A binder for this site on RaiA, a ribosome-associated translation inhibitor from Lentisphaerota, faces a chemically mixed surface. Tyrosine rings and greasy side chains lie among acidic and small polar groups, spread over helices, loops and a strand. The problem is to cover the nonpolar parts while giving partners to polar groups that lose their water.

Target sequence: MSVTISVKNGNISETLKEYAQNKAAKLIEDFPRITTVTIVLDMQKTRSKAEIIVRAKQTDIEADAETYDMYESVDTIIEKAYAQLKKQHDKITEHRKA

Starting nanobody: EVQLVESGGGLVQAGDSLRLSCTASGRILSTYPMAWFRQAPGKEREFVSVIYSKYGVTDYADSVRGRFSISADSAKNTVYLQMNSLKPEDTAVYYCAVTSVRVDISELSTENVLHWGQGTQVTVSS

Here is the predicted structure of the unmutated complex.
Amino acid sequence: MSVTISVKNGNISETLKEYAQNKAAKLIEDFPRITTVTIVLDMQKTRSKAEIIVRAKQTDIEADAETYDMYESVDTIIEKAYAQLKKQHDKITEHRKA
Amino acid sequence: EVQLVESGGGLVQAGDSLRLSCTASGRILSTYPMAWFRQAPGKEREFVSVIYSKYGVTDYADSVRGRFSISADSAKNTVYLQMNSLKPEDTAVYYCAVTSVRVDISELSTENVLHWGQGTQVTVSS
Repeated sequence: MSVTISVKNGNISETLKEYAQNKAAKLIEDFPRITTVTIVLDMQKTRSKAEIIVRAKQTDIEADAETYDMYESVDTIIEKAYAQLKKQHDKITEHRKA
Repeated sequence: EVQLVESGGGLVQAGDSLRLSCTASGRILSTYPMAWFRQAPGKEREFVSVIYSKYGVTDYADSVRGRFSISADSAKNTVYLQMNSLKPEDTAVYYCAVTSVRVDISELSTENVLHWGQGTQVTVSS
């Protein structure tokens, strides 16, 4: 499994990249079927955009957020990805029990 | 209205330690990054350290990394700068600041500061 932090535009510090990497690592801990996580950071003059692409064994998910604070944008994409992964995990578990 | 009250400055000898405090009004500490800047005689204000308590993030200028430590007490609405192994070149007026979230915190400069404290003098004699 792997985590990739990609920068599309702007100068993104190692501190912010490390923050994003740590958030992605916590996501993987909760969903071990994840194979890859890609986070794309795009810092524009007025807006800070973050995207997440998660590949997992039976599902892929994507989310994005655009706010005035890149730390907020990163938190938001992780929360959105968590919600989508949780929903898919619960669905798979229910079908196997039935 | 934003209020920032610094304290803890003084005259010390090289190698000594000193702790600066900055008490912020309202919900400033929980909302914005807070930073320390300093201005030595005849020089421009320069970044020293930043804490973004909301996200648990700190950073330091290379000249103080390993010697200075920034922390916060949210219950007291106070940011601290612990300064160890002080050198004469650390002599400056130290300013507490509230900064914008619009920049990467490791690239903070004076143009990112929304509000300044009054400053506290730190003098390190050899």

Numbering runs sequentially along each chain, with no antibody scheme. All structures and outcomes here are computed predictions, with no affinity measurements behind them.

At the start, the binder's CDR2 faces target Y19, D69, Y71, E72 and D75, while CDR3 reaches target S13, Y68 and D69. Every swap is in the binder, and each mutant is made from and compared with the running best.

## Mutant 1

In CDR3, R102 rests against target Y68, and D104 hydrogen-bonds to the backbone and side chain of target S13. What does R102K/D104Y do?

Result: The pair is predicted to be damaging. K102 only grazes target K45 and Y68, while Y104 lies against target L16 and M43 without bonding to S13. Losing those bonds is a plausible cause, though either swap could contribute. The starting design stays.

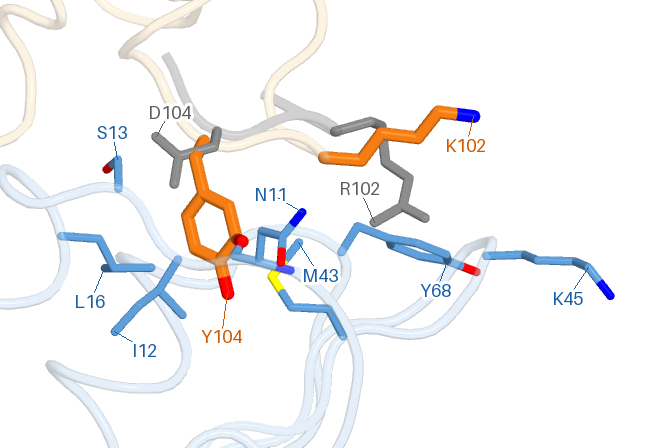
R102K/D104Y near target S13, L16, M43, K45 and Y68, with old side chains gray, new ones orange and target residues blue. Each close-up shows one of several predicted models, with close polar atoms joined by dashes; some don't hold up in repeat predictions, and the text doesn't count them.

## Mutant 2

S106 in CDR3 also hydrogen-bonds to target S13. How does S106G, which removes the side chain, fare?

Result: It is a better predicted binder and becomes the running best. G106 merely brushes S13, so the serine's bond is dispensable. Glycine may let the loop settle more closely, since in this design binder D104 also meets target L16 and M43.

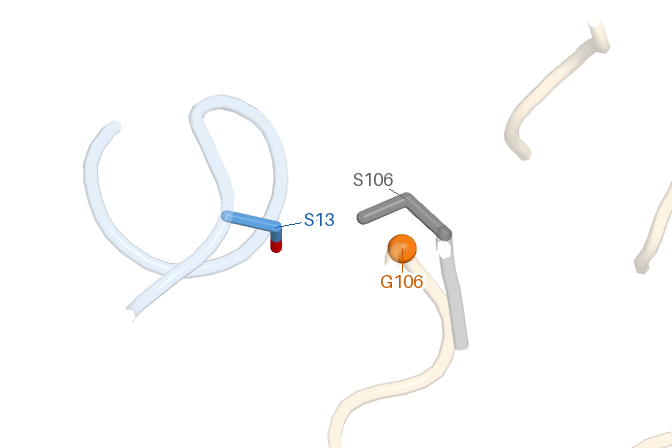
S106G beside target S13.

## Mutant 3

CDR3's V101 sits against target D69, while S109 has no lasting contact with the target. What follows from V101P/S109P?

Result: The prolines are predicted to be severely damaging. P101 still meets D69 and P109 stays clear, so contacts do not explain it. Proline restricts the backbone and lacks an amide hydrogen, so either swap may distort the loop.

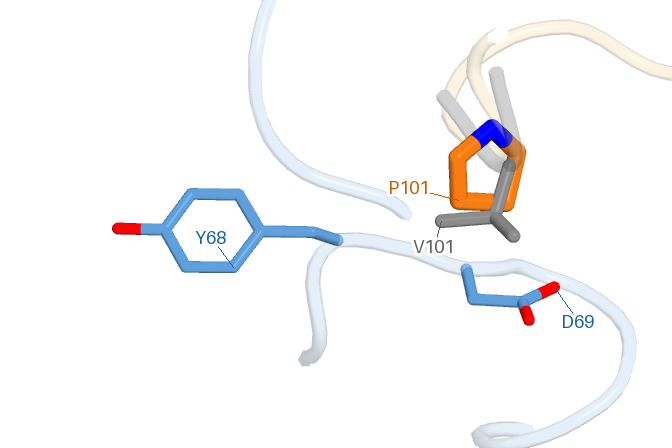
V101P beside target Y68 and D69.

## Mutant 4

Y55 in CDR2 lies against target Y19, Y71, E72 and D75, a patch both aromatic and acidic. How does Y55R suit it?

Result: This is a far poorer predicted binder, with no reliable placement on the target. Arginine could in principle pair with the acids, but a flexible, charged chain probably cannot replace a broad ring among the target's tyrosines.

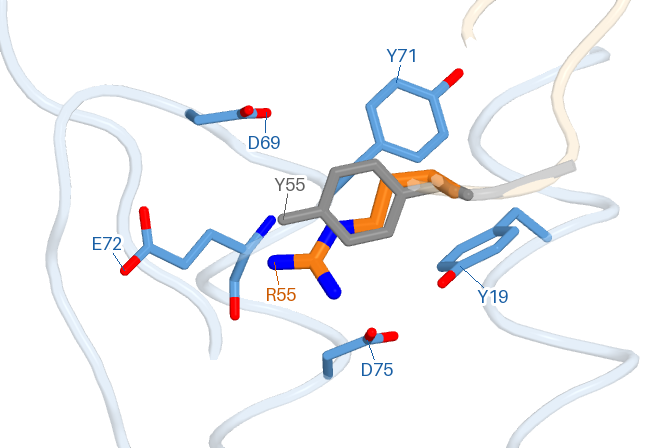
Y55R, overlaid on the earlier design's pose, near target Y19, D69, Y71, E72 and D75.

## Mutant 5

V57 in CDR2 touches target Y19 and Y71, and R102 in CDR3 touches target Y68. What is the effect of V57T/R102T?

Result: Predicted binding is poorer. T57 keeps Y71 but loses Y19, and T102 no longer holds any contact. A hydroxyl may suit the aromatic patch less than valine's methyl, and threonine may be too short to reach Y68, but the two effects cannot be separated.

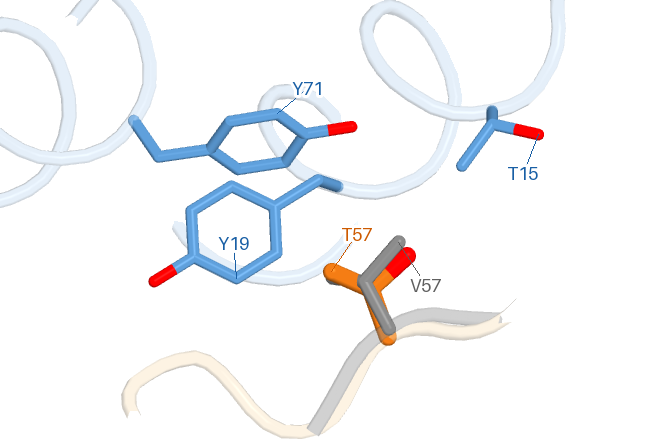
V57T near target T15, Y19 and Y71.

## Mutant 6

Y52 in CDR2 hydrogen-bonds to target D69 and lies against both D69 and Y71. What happens when Y52F removes its hydroxyl?

Result: The swap is predicted to be very damaging. F52 retains only Y71, and binder V101 loses touch with D69. Binder Y55 now bonds to D69 instead, without making up the loss. The Y52 hydroxyl probably both satisfies this carboxylate and holds the neighboring contacts in register.

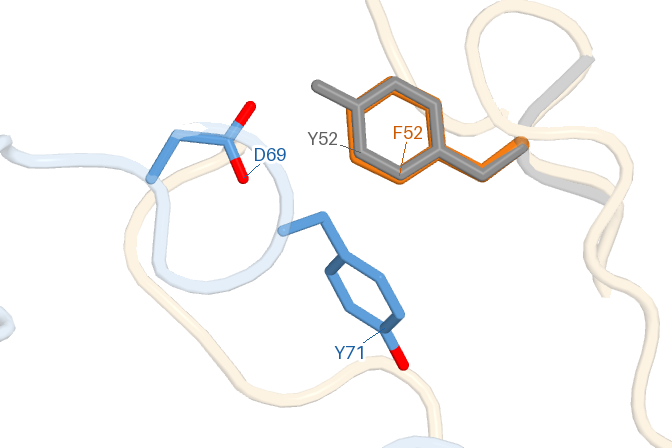
Y52F beside target D69 and Y71.

## Mutant 7

In the running best, CDR3's D104 bonds to target S13 and nestles against target L16 and M43. What does D104G do?

Result: The mutant is a much poorer predicted binder. G104 only skims these residues and forms no hydrogen bond to them. The carboxylate likely anchors CDR3 by accepting bonds from the serine's backbone amide and hydroxyl, which glycine has no side chain to do.

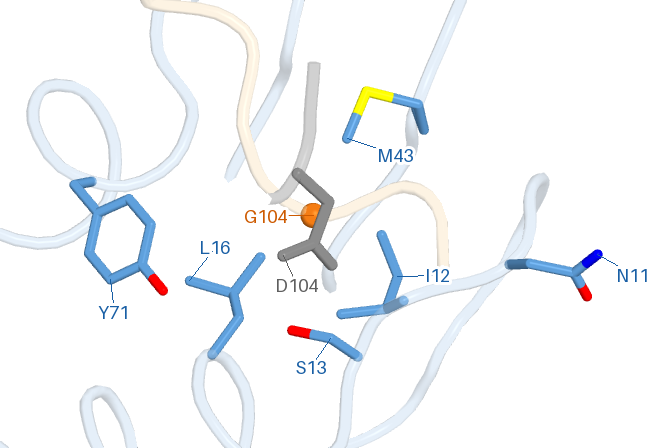
D104G near target S13, L16, M43 and Y71.

## Mutant 8

I105 in CDR3 leans on target Y71. How does I105V, one carbon smaller, compare?

Result: The trim is predicted to be damaging. V105 still touches Y71, so the contact partner is unchanged. Isoleucine may simply cover the ring more fully, burying more nonpolar surface.

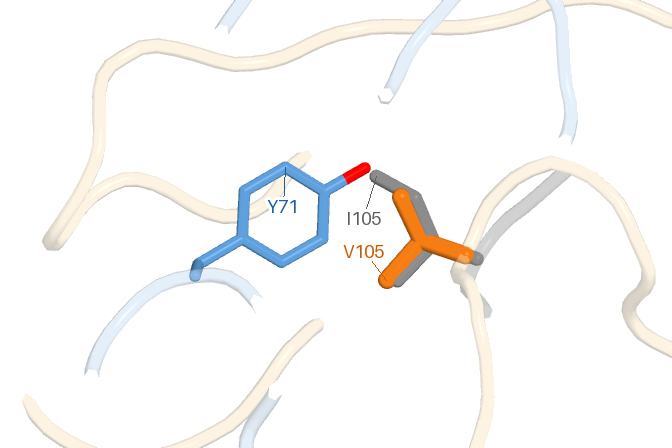
I105V beside target Y71.

## Mutant 9

D104 holds target S13 through its carboxylate, next to target L16 and M43. What comes of D104E, which keeps the charge on a longer chain?

Result: It is a poorer predicted binder. E104 preserves the S13 bonds and the L16 and M43 contacts, and even adds a hydrogen bond to target Y71. The contacts therefore do not account for the loss; the longer chain may pay in strain or in lost freedom of motion.

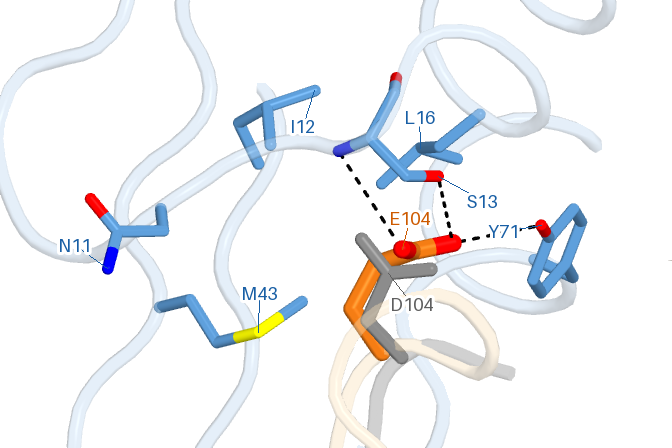
D104E near target S13, L16, M43 and Y71.

## Mutant 10

D59 in CDR2 hydrogen-bonds to target T15. What does the similarly shaped but neutral D59N do?

Result: The swap is predicted to be damaging. N59 loses the bond and is left just brushing T15. A charged carboxylate is probably a stronger acceptor for the threonine than an amide is.

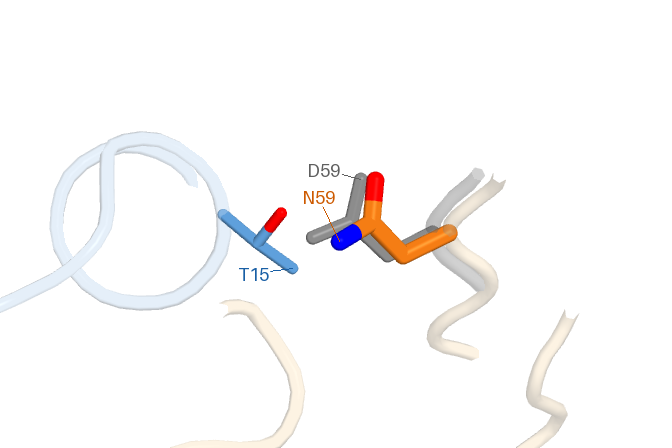
D59N beside target T15.

## Mutant 11

R102 in CDR3 rests on target Y68. How does R102F, trading a charge for a ring, fare?

Result: It is predicted to be tolerated, with about the same standing, and the running best keeps arginine. F102 also rests on Y68. This suggests that the position needs a side chain able to cover the ring, with no need for positive charge.

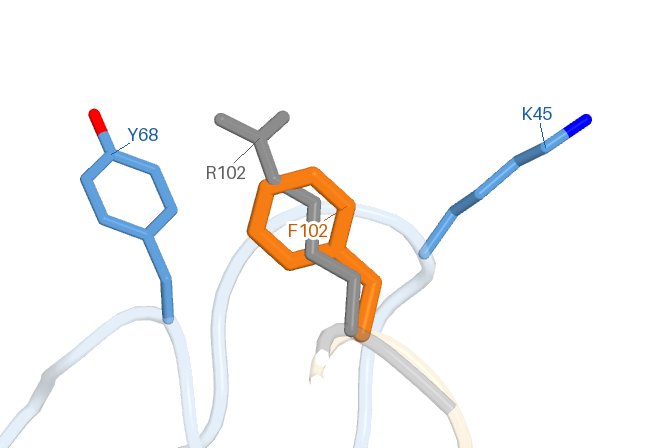
R102F near target K45 and Y68.

## Mutant 12

Y52 meets target D69 and Y71 and bonds to the former. What is the effect of the aliphatic swap Y52L?

Result: Predicted binding falls sharply, and the binder has no dependable docked position. Leucine lacks both the ring and the hydroxyl. Together with Y52F, this suggests that nonpolar bulk cannot stand in for the bond to D69.

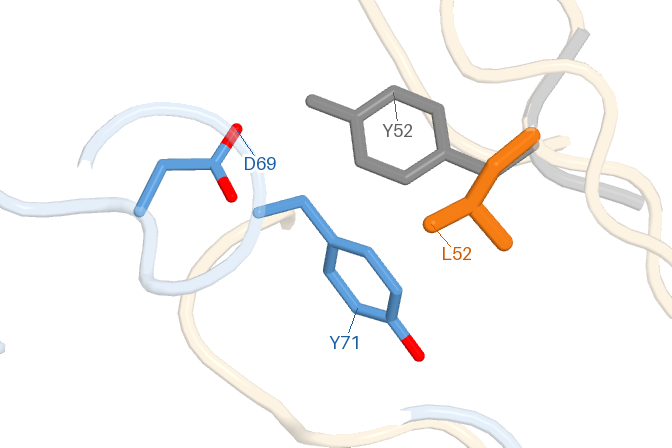
Y52L beside target D69 and Y71.

## Mutant 13

V103 in CDR3 makes only glancing contact with target M43. What does V103A do?

Result: The swap is predicted to be advantageous and joins S106G in the running best. A103 still just grazes M43, while binder D59 now sits snugly against target T15. The smaller side chain may allow a subtle reseating, though the local contact offers no explanation.

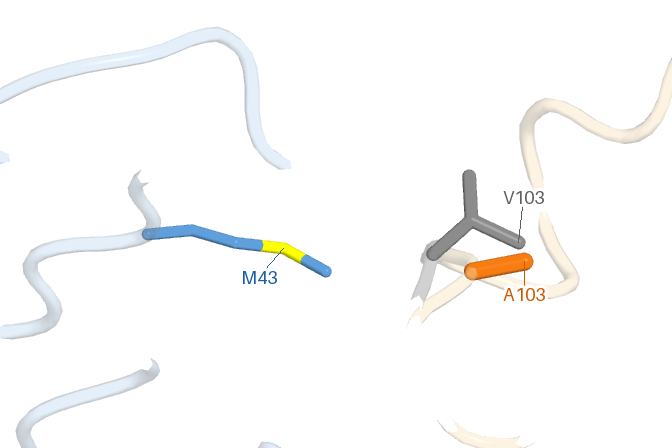
V103A beside target M43.

## Mutant 14

D104 bonds to target S13 and touches L16 and M43, while its CDR3 neighbor I105 covers target Y71. How does D104E/I105A fare?

Result: This is a far poorer predicted binder. E104 now bonds to S13 only by way of the backbone and lies against Y71, A105 meets M43 instead of Y71, and binder R102 loses target Y68. The loop seems to shift. D104E alone is milder, so shrinking I105 probably adds to the harm.

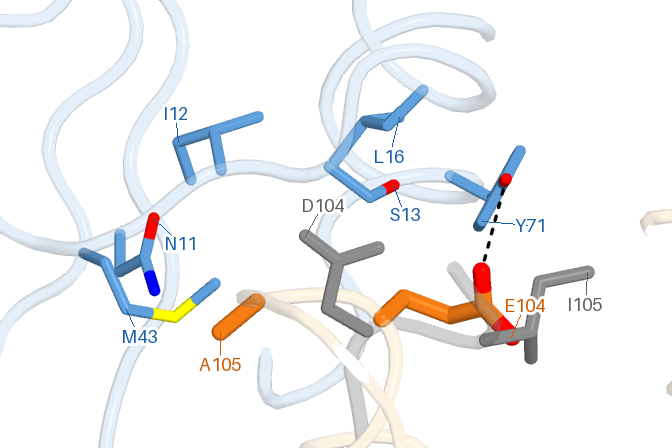
D104E/I105A near target S13, L16, M43 and Y71.

## Mutant 15

V101 in CDR3 sits against target D69. What does the extra carbon of V101I bring?

Result: The swap is predicted to be tolerated, with no clear gain, and is not kept. I101 holds the D69 contact, although binder D104 slips off target L16. There appears to be room for a slightly larger branched side chain, but no reward for it.

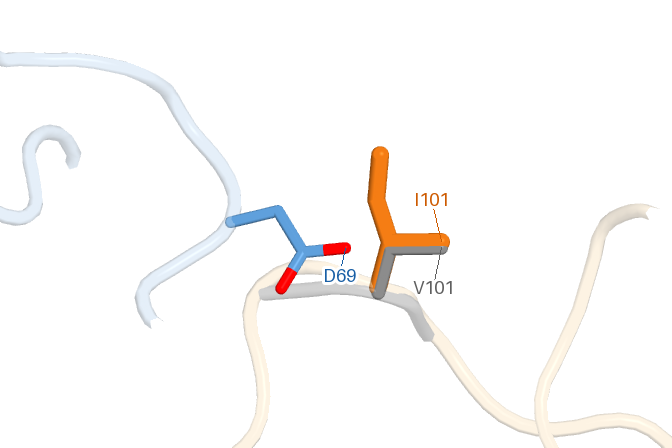
V101I beside target D69.

## Mutant 16

CDR2's Y52 bonds to target D69 and touches Y71, while CDR3's G106 lightly brushes target S13 and T15. What follows from Y52F/G106N?

Result: The combination is predicted to be severely damaging, and no credible bound arrangement emerges. Y52F is very costly by itself, so the missing hydroxyl could be reason enough. N106 does not rescue it, and its own effect is unknown.

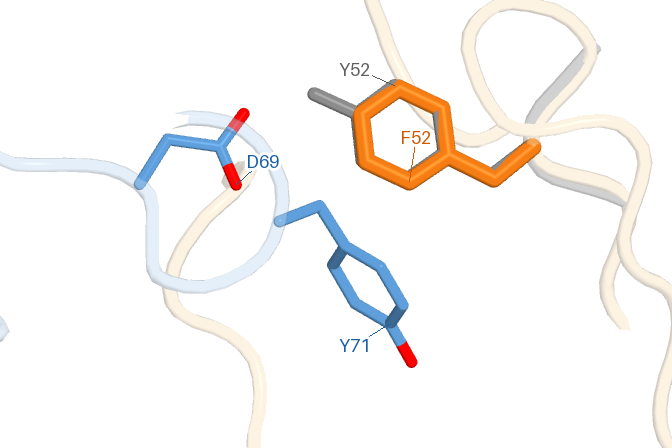
Y52F, overlaid on the earlier design's pose, beside target D69 and Y71.

## Mutant 17

S53 in CDR2 makes no consistent target contact, and E107 in CDR3 only skims target S13. What does S53A/E107N do?

Result: The mutant is a better predicted binder, and both swaps enter the running best. N107 hydrogen-bonds to the backbone of target N11, while A53 stays out of contact. The new bond is a plausible reason, since an amide can donate as well as accept, but neither swap is tested alone.

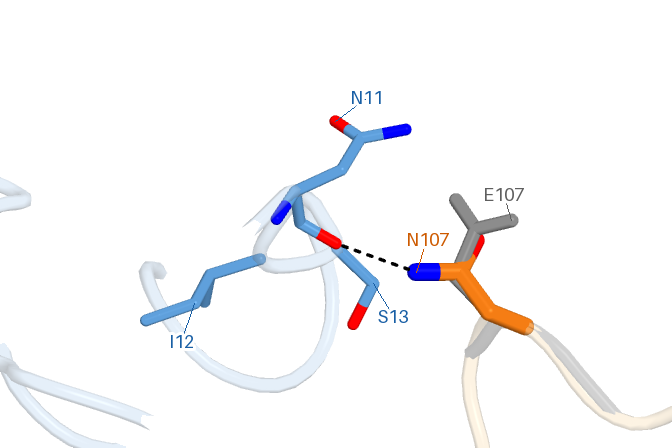
E107N near target N11, I12 and S13.

## Mutant 18

D104 still bonds to the backbone and side chain of target S13 and touches L16 and M43. How does its amide counterpart, D104N, compare?

Result: Predicted binding is much poorer. N104 keeps a bond to S13 but loses that residue's backbone, along with L16 and M43. It bonds instead to the backbone of target N11, which binder N107 gives up. Replacing an acceptor oxygen with a donor group probably reorganizes the network, so aspartate's shape alone is not enough.

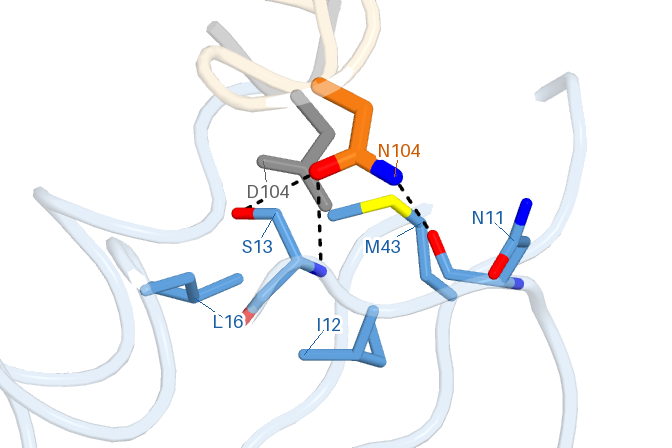
D104N near target N11, S13, L16 and M43.

## Mutant 19

T31 in CDR1 has no persistent target contact, and V101 in CDR3 touches target D69. What is the effect of T31S/V101I?

Result: The pair is predicted to be tolerated, about level with the running best, and is not kept. S31 remains out of contact and I101 meets D69. Both swaps are conservative, and the outcome matches that of V101I alone.

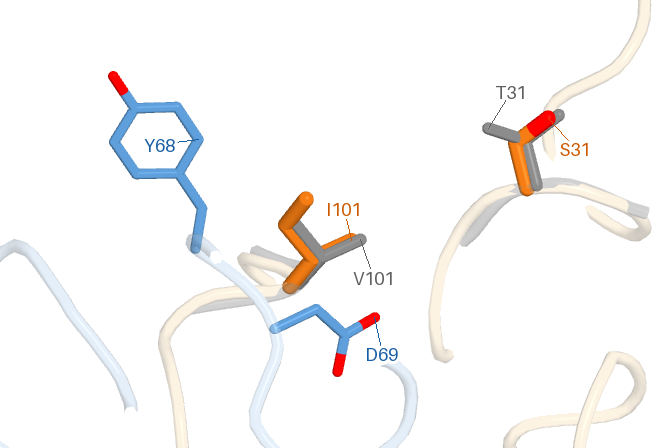
T31S/V101I, with target Y68 and D69 drawn.

## What this target wants

The overall best is mutant 17, carrying S53A/V103A/S106G/E107N. It is a far better predicted binder than the start, and its interface is modelled with confidence.

Final nanobody: EVQLVESGGGLVQAGDSLRLSCTASGRILSTYPMAWFRQAPGKEREFVSVIYAKYGVTDYADSVRGRFSISADSAKNTVYLQMNSLKPEDTAVYYCAVTSVRADIGNLSTENVLHWGQGTQVTVSS

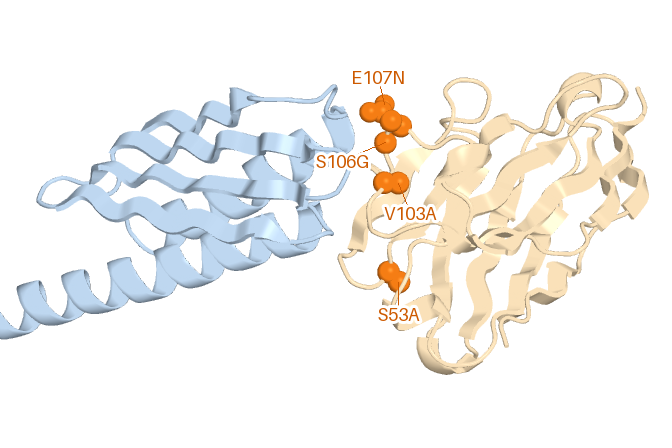
The final complex, with the target pale blue, the binder pale orange and side chains that differ from the start as orange spheres.

The predictions favor a binder anchored by Y52, Y55 and D104. Position 52 needs tyrosine, with its hydroxyl on target D69, and position 55 does far better with tyrosine than arginine against target Y19, Y71, E72 and D75. Position 104 needs aspartate for target S13, with both its charge and its short length apparently mattering.

Around these, the predictions favor aspartate at binder position 59 for target T15 and isoleucine at 105 for target Y71. Valine at 57 and asparagine at 107, which reaches the target's N11 backbone, are worth keeping on the weaker evidence of paired swaps. Small residues suit 103 and 106. Position 101 accepts valine or isoleucine, and 102 accepts arginine or phenylalanine against target Y68.

They argue against removing the Y52 hydroxyl, neutralizing D59 or D104, lengthening D104, shrinking I105, or placing prolines at 101 and 109 together. An added hydrogen bond does not guarantee better predicted binding here, and the gains come from the edges of the interface while the anchors stay intact.